# Designing a minibinder for a tetratricopeptide repeat protein

The target is a tetratricopeptide repeat protein from the Terrabacteria group, possibly a single domain of it: YNQALPLRRAVEDRGGEATTLSNIGGVYDSLGEKQTALDYYNQALPLSRAVGDRRGEARTLAGIGLVYSSLGEKQTALDYYNQALPLLRAVEDRGGEATTLNNIGAVYSSLGEKQTALDYYNQALPLLRAVGDRGGEATTLTNMASLQRSQGELTEALVNMEKA

The starting design is an 87-residue minibinder: EEALRRFGRLFGPEGERFFASAARQLRALGVSEEELARRAEALERRRNNPLRASPEGASEEEADAQFLRAVRTVLDALIRRLARRRQ

A model of the two together, with the target as the first chain:
Amino acid sequence: YNQALPLRRAVEDRGGEATTLSNIGGVYDSLGEKQTALDYYNQALPLSRAVGDRRGEARTLAGIGLVYSSLGEKQTALDYYNQALPLLRAVEDRGGEATTLNNIGAVYSSLGEKQTALDYYNQALPLLRAVGDRGGEATTLTNMASLQRSQGELTEALVNMEKA
Amino acid sequence: EEALRRFGRLFGPEGERFFASAARQLRALGVSEEELARRAEALERRRNNPLRASPEGASEEEADAQFLRAVRTVLDALIRRLARRRQ
Repeated sequence: YNQALPLRRAVEDRGGEATTLSNIGGVYDSLGEKQTALDYYNQALPLSRAVGDRRGEARTLAGIGLVYSSLGEKQTALDYYNQALPLLRAVEDRGGEATTLNNIGAVYSSLGEKQTALDYYNQALPLLRAVGDRGGEATTLTNMASLQRSQGELTEALVNMEKA
Repeated sequence: EEALRRFGRLFGPEGERFFASAARQLRALGVSEEELARRAEALERRRNNPLRASPEGASEEEADAQFLRAVRTVLDALIRRLARRRQ
């Protein structure tokens, strides 16, 4: 019994450090300090992997993807999002999954892949509704309306904005 | 300043006092009330974002404390940088 407690505490200490580093990265990203955010995320990622924190790993990967998307590194962002998505599904983090799907859609929209972007937004909507994230739902609907207007589907764009 | 103070209420009276003080310092350094509100909204989205990791077995209170500590660290560093630039 005593041997199991020290091992569990050591894993929890590294998991706590990984979570703290990832949160610091997220705050820097939210405040516009993109490279600093990456520095912290890249410190967190190997720690999350080492302790087997799949939820923390997925959230760090998605955060890295978001930073690269904002820096214009679109394919790099997709690579990170695609690593995060199966992990988010495995731990049943529906809110994180929806956010990641919306962010993937936004990247494809910026690349001119409009139907692909719409497909991802449509996958995010039921998850956002299920977790009650009305702000996320409104954002996703607004993104969809913008794409549909550019495709000349004015009527459908107006319907989506009404729902927002 | 009210937007950051309201965000601080999520972490109790000490959080509210910290963010009220931070907001006043940022305004004294020239940050507009509009930018303060935008930054508070971005922090609230980050806190409520599913991307915020929570270690397995951690209580919701412990996860919130870790996030607030991260916010305090970043805001303290930003305020110090802006204060040096003003001098």

The site is mostly helical. The binder's third helix lies against target Gly26, Ser30 and Leu31, and its fourth against target Asn23, Ile24, Val27 and Tyr28. The loop between them reaches target Thr19, Arg59, Ala62 and Gly95. Below, residues belong to the binder unless marked as the target's.

All structures and binding outcomes here are computed predictions, not measurements. Each variant is made from and compared with the current lead, initially the starting design.

## 1. Position 52

Q: With glutamine in place of Arg52, does binding go down?

A: Yes, predicted binding falls sharply. The backbone of loop residue Arg52 hydrogen-bonds to target Arg59, whereas the variant cannot be placed reliably. Glutamine has the same backbone, so that bond alone does not explain the loss.

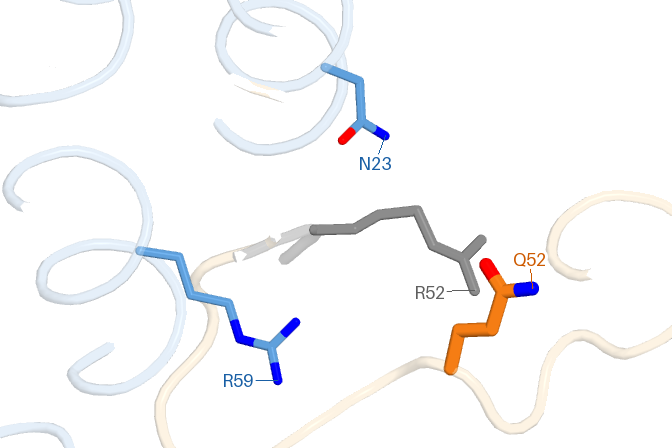
Glutamine (orange) in place of Arg52 (gray), overlaid on the earlier pose, with target Asn23 and Arg59 (blue). These views use one predicted model apiece and draw its polar contacts as dashes; the text goes by what most predictions agree on, which may be fewer bonds.

## 2. Position 81

Q: Does proline in place of Arg81 improve affinity?

A: No, modelled affinity drops steeply. Arg81, in the fourth helix, only grazes target Tyr28 and Glu33, yet the variant has no dependable docking position. Losing a positive charge near that glutamate may matter, and proline may also distort the helix.

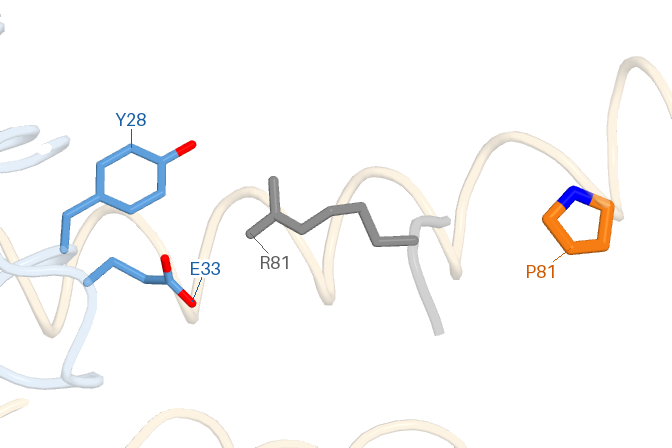
Proline in place of Arg81, overlaid on the earlier pose, with target Tyr28 and Glu33.

## 3. Position 52

Q: Would threonine in place of Arg52 mature affinity?

A: No, it severely erodes predicted affinity. The pose becomes uncertain, and with it the backbone bond to target Arg59. Since glutamine also fails, arginine's charge or length may help organize the loop.

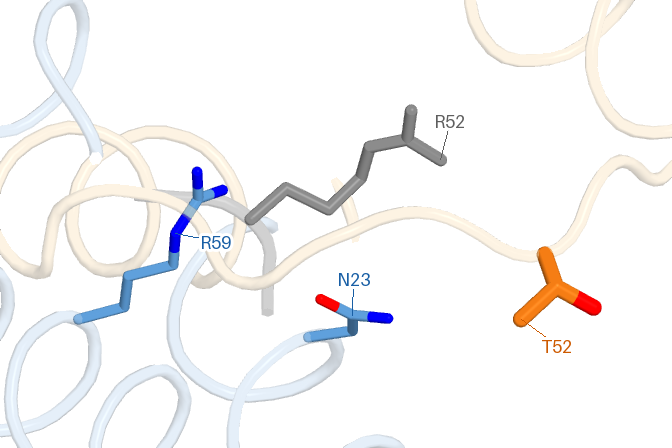
Threonine in place of Arg52, overlaid on the earlier pose, with target Asn23 and Arg59.

## 4. Position 74

Q: Which binds more strongly, the current lead or the variant with methionine in place of Val74?

A: The lead is predicted to be far stronger. Val74 rests against target Val27 and Tyr28 from the fourth helix, while methionine yields no trustworthy complex. Being hydrophobic is apparently not enough here.

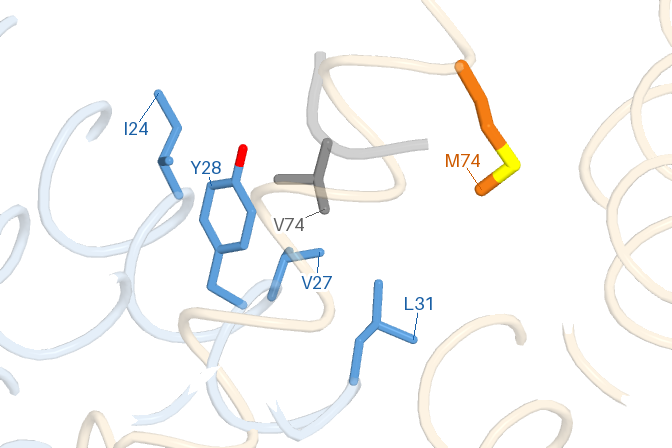
Methionine in place of Val74, overlaid on the earlier pose, with target Ile24, Val27, Tyr28 and Leu31.

## 5. Position 54

Q: Compared with the current lead, is binding improved by aspartate in place of Ser54?

A: No, computed binding declines greatly. Ser54 brushes target Arg55 from the loop. A negative charge might seem to suit that neighbor, but the variant finds no convincing pose, and the contacts do not show why.

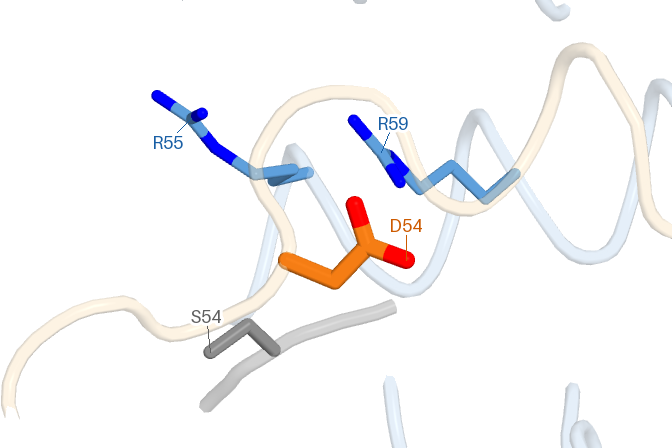
Aspartate in place of Ser54, overlaid on the earlier pose, with target Arg55 and Arg59.

## 6. Position 81

Q: Does binding weaken with tyrosine in place of Arg81?

A: Yes, it is predicted to be much weaker. Arginine's light contacts with target Tyr28 and Glu33 give way to an unreliable pose. Tyrosine fits a helix more readily than proline, so the lost charge is a plausible common cause.

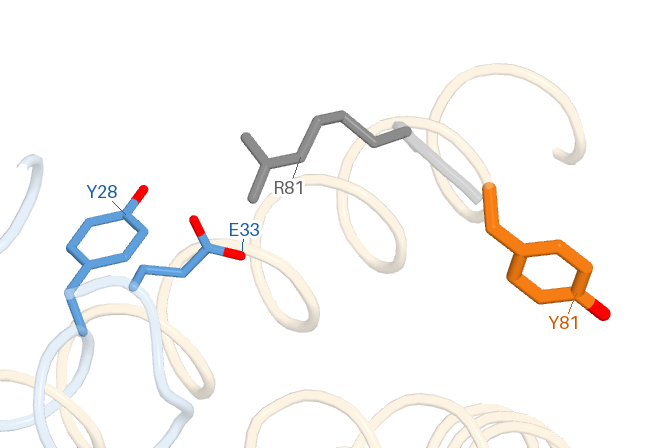
Tyrosine in place of Arg81, overlaid on the earlier pose, with target Tyr28 and Glu33.

## 7. Position 51

Q: Can proline in place of Leu51 raise affinity?

A: No, expected affinity drops heavily. Leu51 nestles against target Ala62, and the variant cannot be docked with confidence. Proline probably sacrifices leucine's nonpolar reach, and it also constrains the loop.

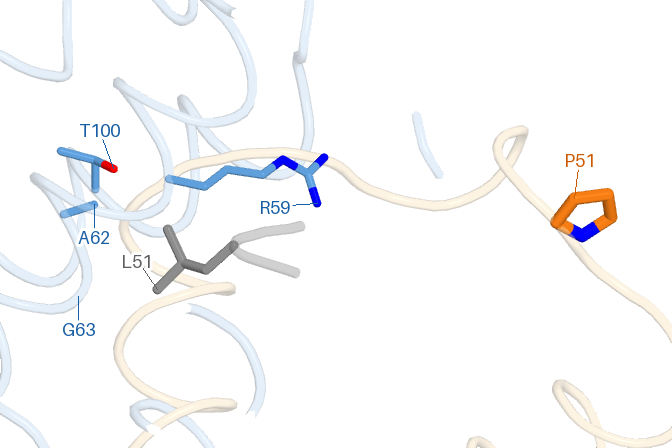
Proline in place of Leu51, overlaid on the earlier pose, with target Arg59, Ala62, Gly63 and Thr100.

## 8. Position 39

Q: Is isoleucine in place of Arg39 an affinity-maturing replacement?

A: Yes, predicted affinity rises greatly, and this variant becomes the current lead. In the third helix, Arg39 lies against target Leu31 and hydrogen-bonds to its backbone. Isoleucine keeps only the packing, which may suit a nonpolar partner better.

Elsewhere, Arg81 gains a salt bridge to target Glu33, Ala53 shifts from target Arg59 to target Thr19, and Leu43 leaves target Leu31. These adjustments may contribute.

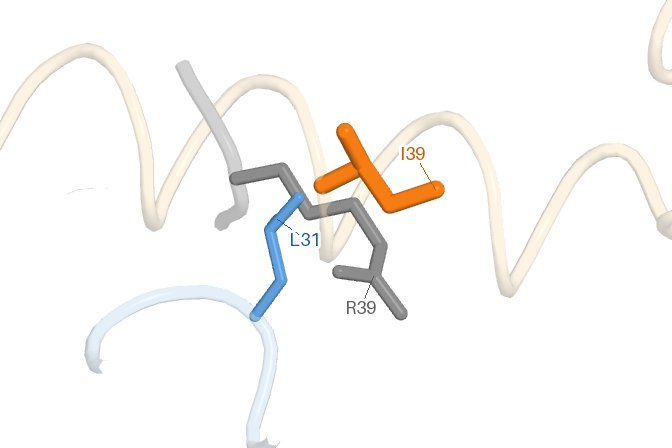
Isoleucine in place of Arg39, with target Leu31.

## 9. Position 66

Q: How does arginine in place of Gln66 rank against the current lead?

A: They look equivalent in predicted binding, so the lead stays. Gln66, in the fourth helix, packs against target Thr19, while arginine only skims target Gly16, Thr19 and Asn23. That packing seems dispensable.

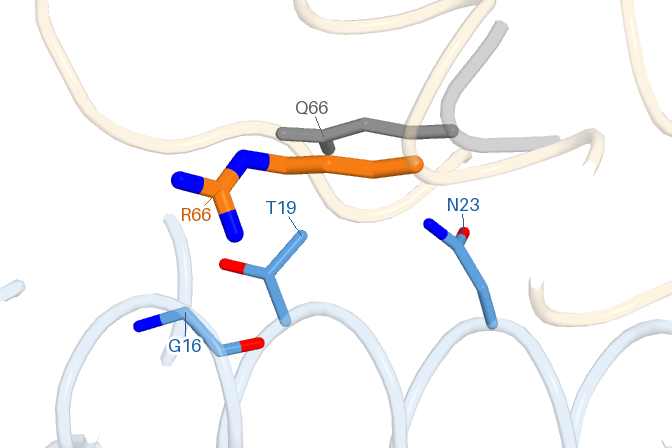
Arginine in place of Gln66, with target Gly16, Thr19 and Asn23.

## 10. Position 77

Q: Does leucine in place of Ala77 improve on the current lead?

A: No, modelled binding is on a par, and alanine stays. This fourth-helix position lightly touches target Tyr28. Leucine also reaches target Tyr40, apparently too faintly to bury useful surface.

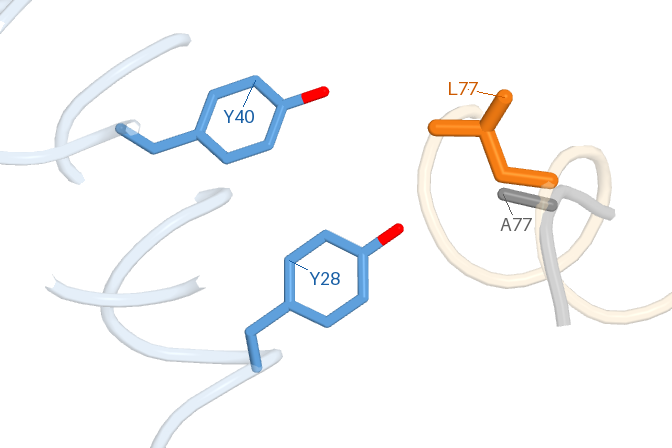
Leucine in place of Ala77, with target Tyr28 and Tyr40.

## 11. Position 51

Q: With serine in place of Leu51, does binding fall?

A: Yes, predicted binding falls a long way. In the current lead, Leu51 packs against target Ala62, Gly96 and Thr99. Serine trades this for a hydrogen bond to target Thr99, and Ala53 loses its packing against target Thr19. As with proline, the missing nonpolar bulk is a likely cause.

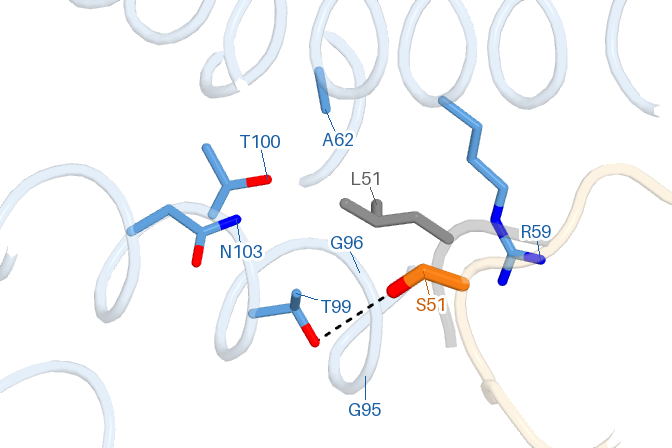
Serine in place of Leu51, with target residues including Ala62, Gly96 and Thr99.

## 12. Position 56

Q: Does alanine in place of Glu56 increase affinity?

A: No, computed affinity is steady, and the lead is unchanged. Both loop residues make only glancing contact with target Arg55, suggesting that glutamate's charge brings little net benefit.

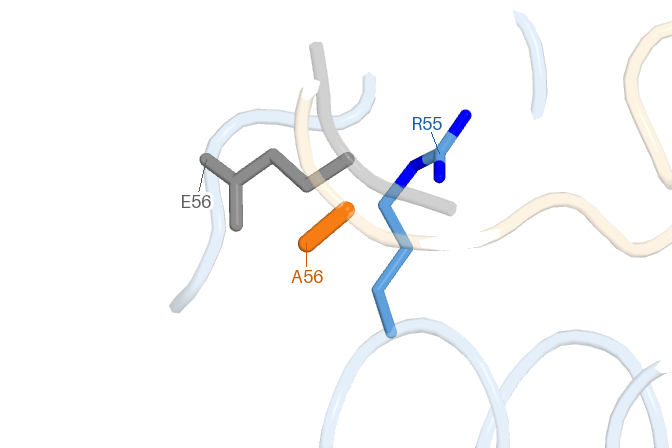
Alanine in place of Glu56, with target Arg55.

## 13. Position 70

Q: Would asparagine in place of Ala70 count as affinity maturation?

A: No, predicted affinity stays flat, so alanine remains. Ala70 sits against target Asn23 and Ile24 from the fourth helix, and asparagine keeps only the latter. Leu43 gains packing with target Leu31, and Leu78 with target Tyr28 and Glu33. Ala53 loses it with target Thr19, and Phe67 with target Val27. These changes may cancel out.

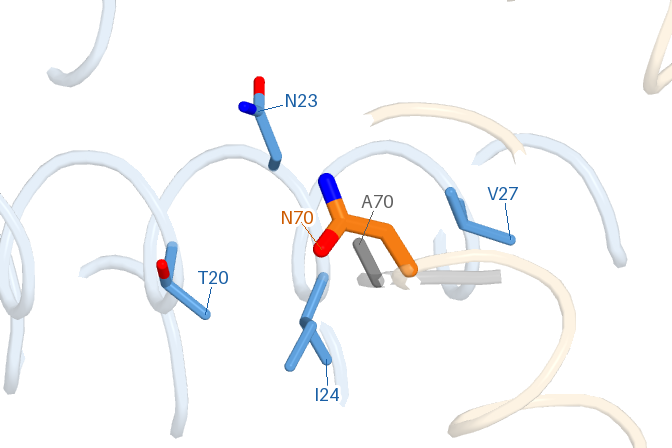
Asparagine in place of Ala70, with target Thr20, Asn23, Ile24 and Val27.

## 14. Position 75

Q: Which is stronger, the current lead or the variant with tryptophan in place of Leu75?

A: The lead is expected to bind far more strongly. Neither residue at this fourth-helix position contacts the target consistently, so the interface offers no explanation. The large ring may disturb the binder's own packing.

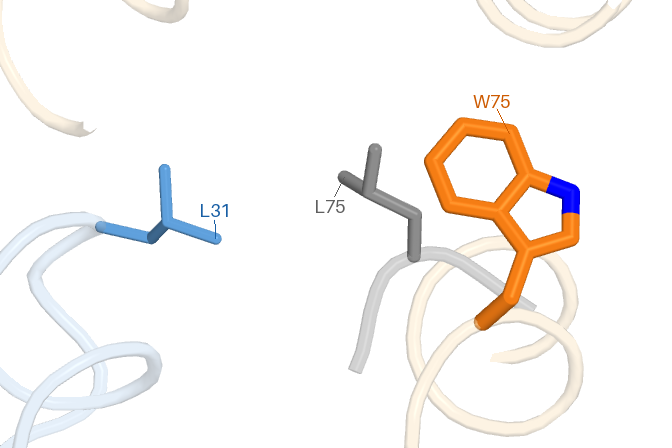
Tryptophan in place of Leu75, with target Leu31.

## 15. Position 74

Q: Against the current lead, does tryptophan in place of Val74 improve binding?

A: No, predicted binding is comparable, and valine stays. Tryptophan retains valine's packing against target Ile24, Val27 and Tyr28, adds target Leu31, and hydrogen-bonds to target Tyr28.

Ala42 gains contact with target Leu31, Leu43 with target Val27, and Arg46 with the backbone of target Ser22. Possibly offsetting this, Ile39 loses target Leu31, Leu51 loses target Gly96, and Ala70 loses target Asn23. Size alone thus seems unlikely to explain methionine's failure, although that variant came from a different lead.

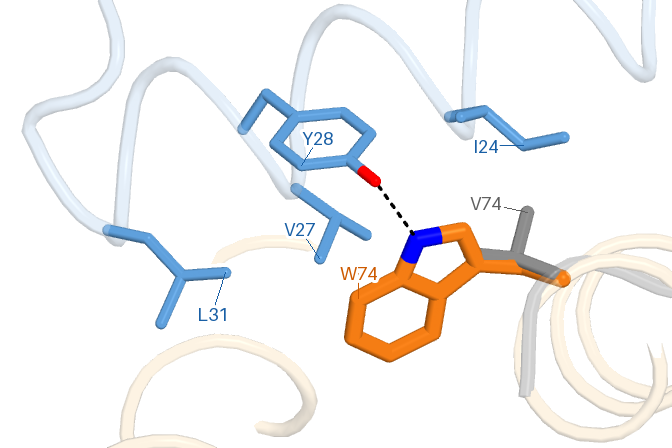
Tryptophan in place of Val74, with the old binder overlaid on the new pose beside target Ile24, Val27, Tyr28 and Leu31.

## 16. Position 56

Q: Does binding go down with serine in place of Glu56?

A: No, modelled binding stays level, and the lead is kept. The faint contact with target Arg55 fades, while Pro55 settles against target Thr19. Like alanine, serine suggests a tolerant loop position.

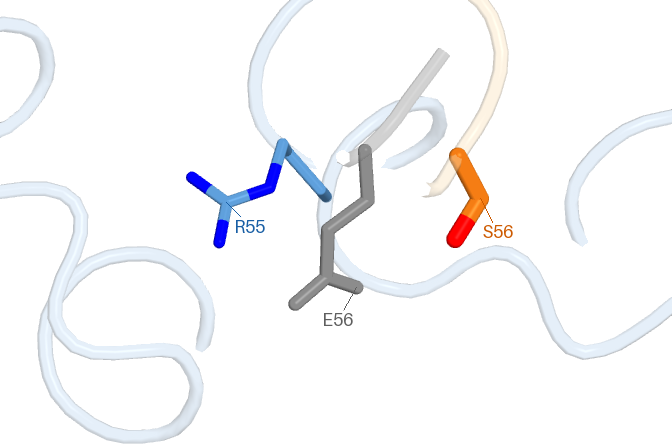
Serine in place of Glu56, with target Arg55.

## 17. Position 53

Q: Is affinity improved by glutamine in place of Ala53?

A: No, predicted affinity holds steady, so alanine is retained. Both loop residues pack against target Thr19 and hydrogen-bond through their backbone to target Asn23. Glutamine adds packing with target Ser22 and Gly56, and hydrogen bonds to target Ser22, Thr60 and the Gly56 backbone. Meanwhile, Leu51 loses target Gly96. The cost of stripping water from polar groups may offset the new bonds.

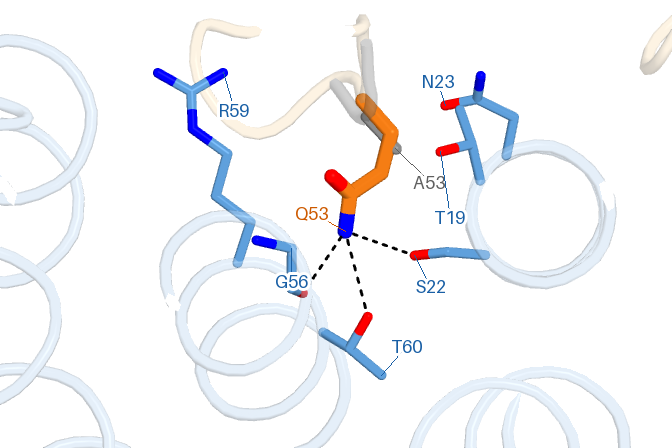
Glutamine in place of Ala53, with target residues including Thr19, Ser22, Asn23, Gly56 and Thr60.

## 18. Position 73

Q: Does isoleucine in place of Thr73 mature affinity?

A: Yes, predicted affinity improves, and this variant becomes the current lead. Both residues meet target Ile24 from the fourth helix. Isoleucine keeps threonine's branching but exchanges its hydroxyl for hydrocarbon, probably a better match for that nonpolar neighbor.

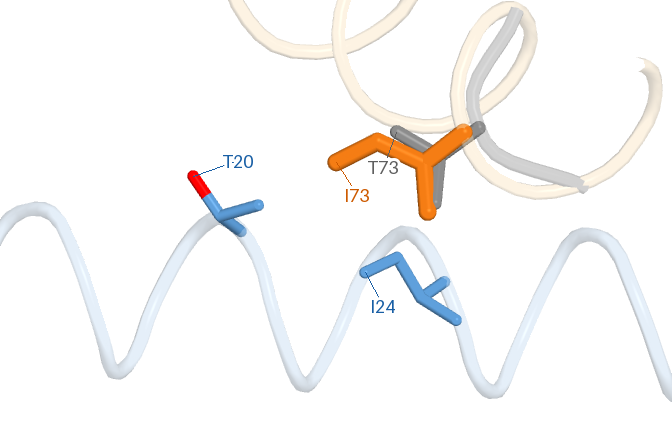
Isoleucine in place of Thr73, with target Thr20 and Ile24.

## The final design

The best design carries isoleucine in place of both Arg39 and Thr73. It has a confidently modelled interface and is predicted to bind far better than the starting design.

Final sequence: EEALRRFGRLFGPEGERFFASAARQLRALGVSEEELARIAEALERRRNNPLRASPEGASEEEADAQFLRAVRIVLDALIRRLARRRQ

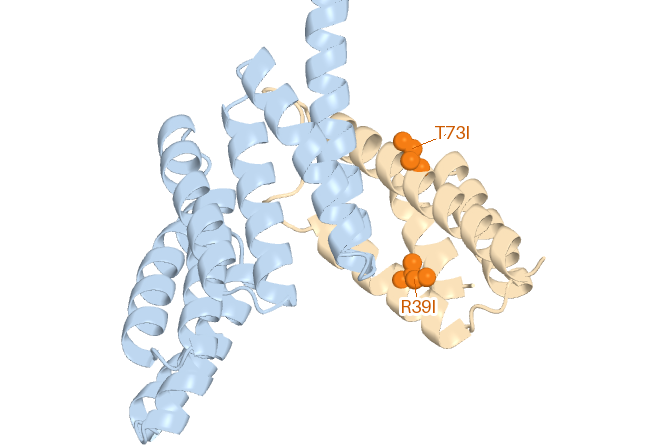
The whole final complex, with the target pale blue, the binder pale orange, and Ile39 and Ile73 as orange spheres.

## What this target wants

The predictions favor nonpolar cover for target Ile24, Val27, Tyr28 and Leu31. Ile39, Phe67, Ala70, Val71, Ile73 and Val74 supply it. Both improvements put isoleucine where a polar or charged residue already meets a hydrophobic partner.

In the loop, they favor Leu51 against target Ala62, Gly96 and Thr99, along with Arg52 and Ser54. The backbones of Pro50 and Arg52 bond to target Arg59, and that of Ala53 to target Asn23, so loop shape probably matters. In the fourth helix, they favor a positive Arg81 opposite target Glu33.

The replacements to avoid are proline or serine at 51, glutamine or threonine at 52, aspartate at 54, methionine at 74, tryptophan at 75, and proline or tyrosine at 81, although most are tested only on the starting design. Those tried at 53, 56, 66, 70 and 77, and tryptophan at 74, are tolerated without benefit: extra contacts alone do not ensure stronger predicted binding.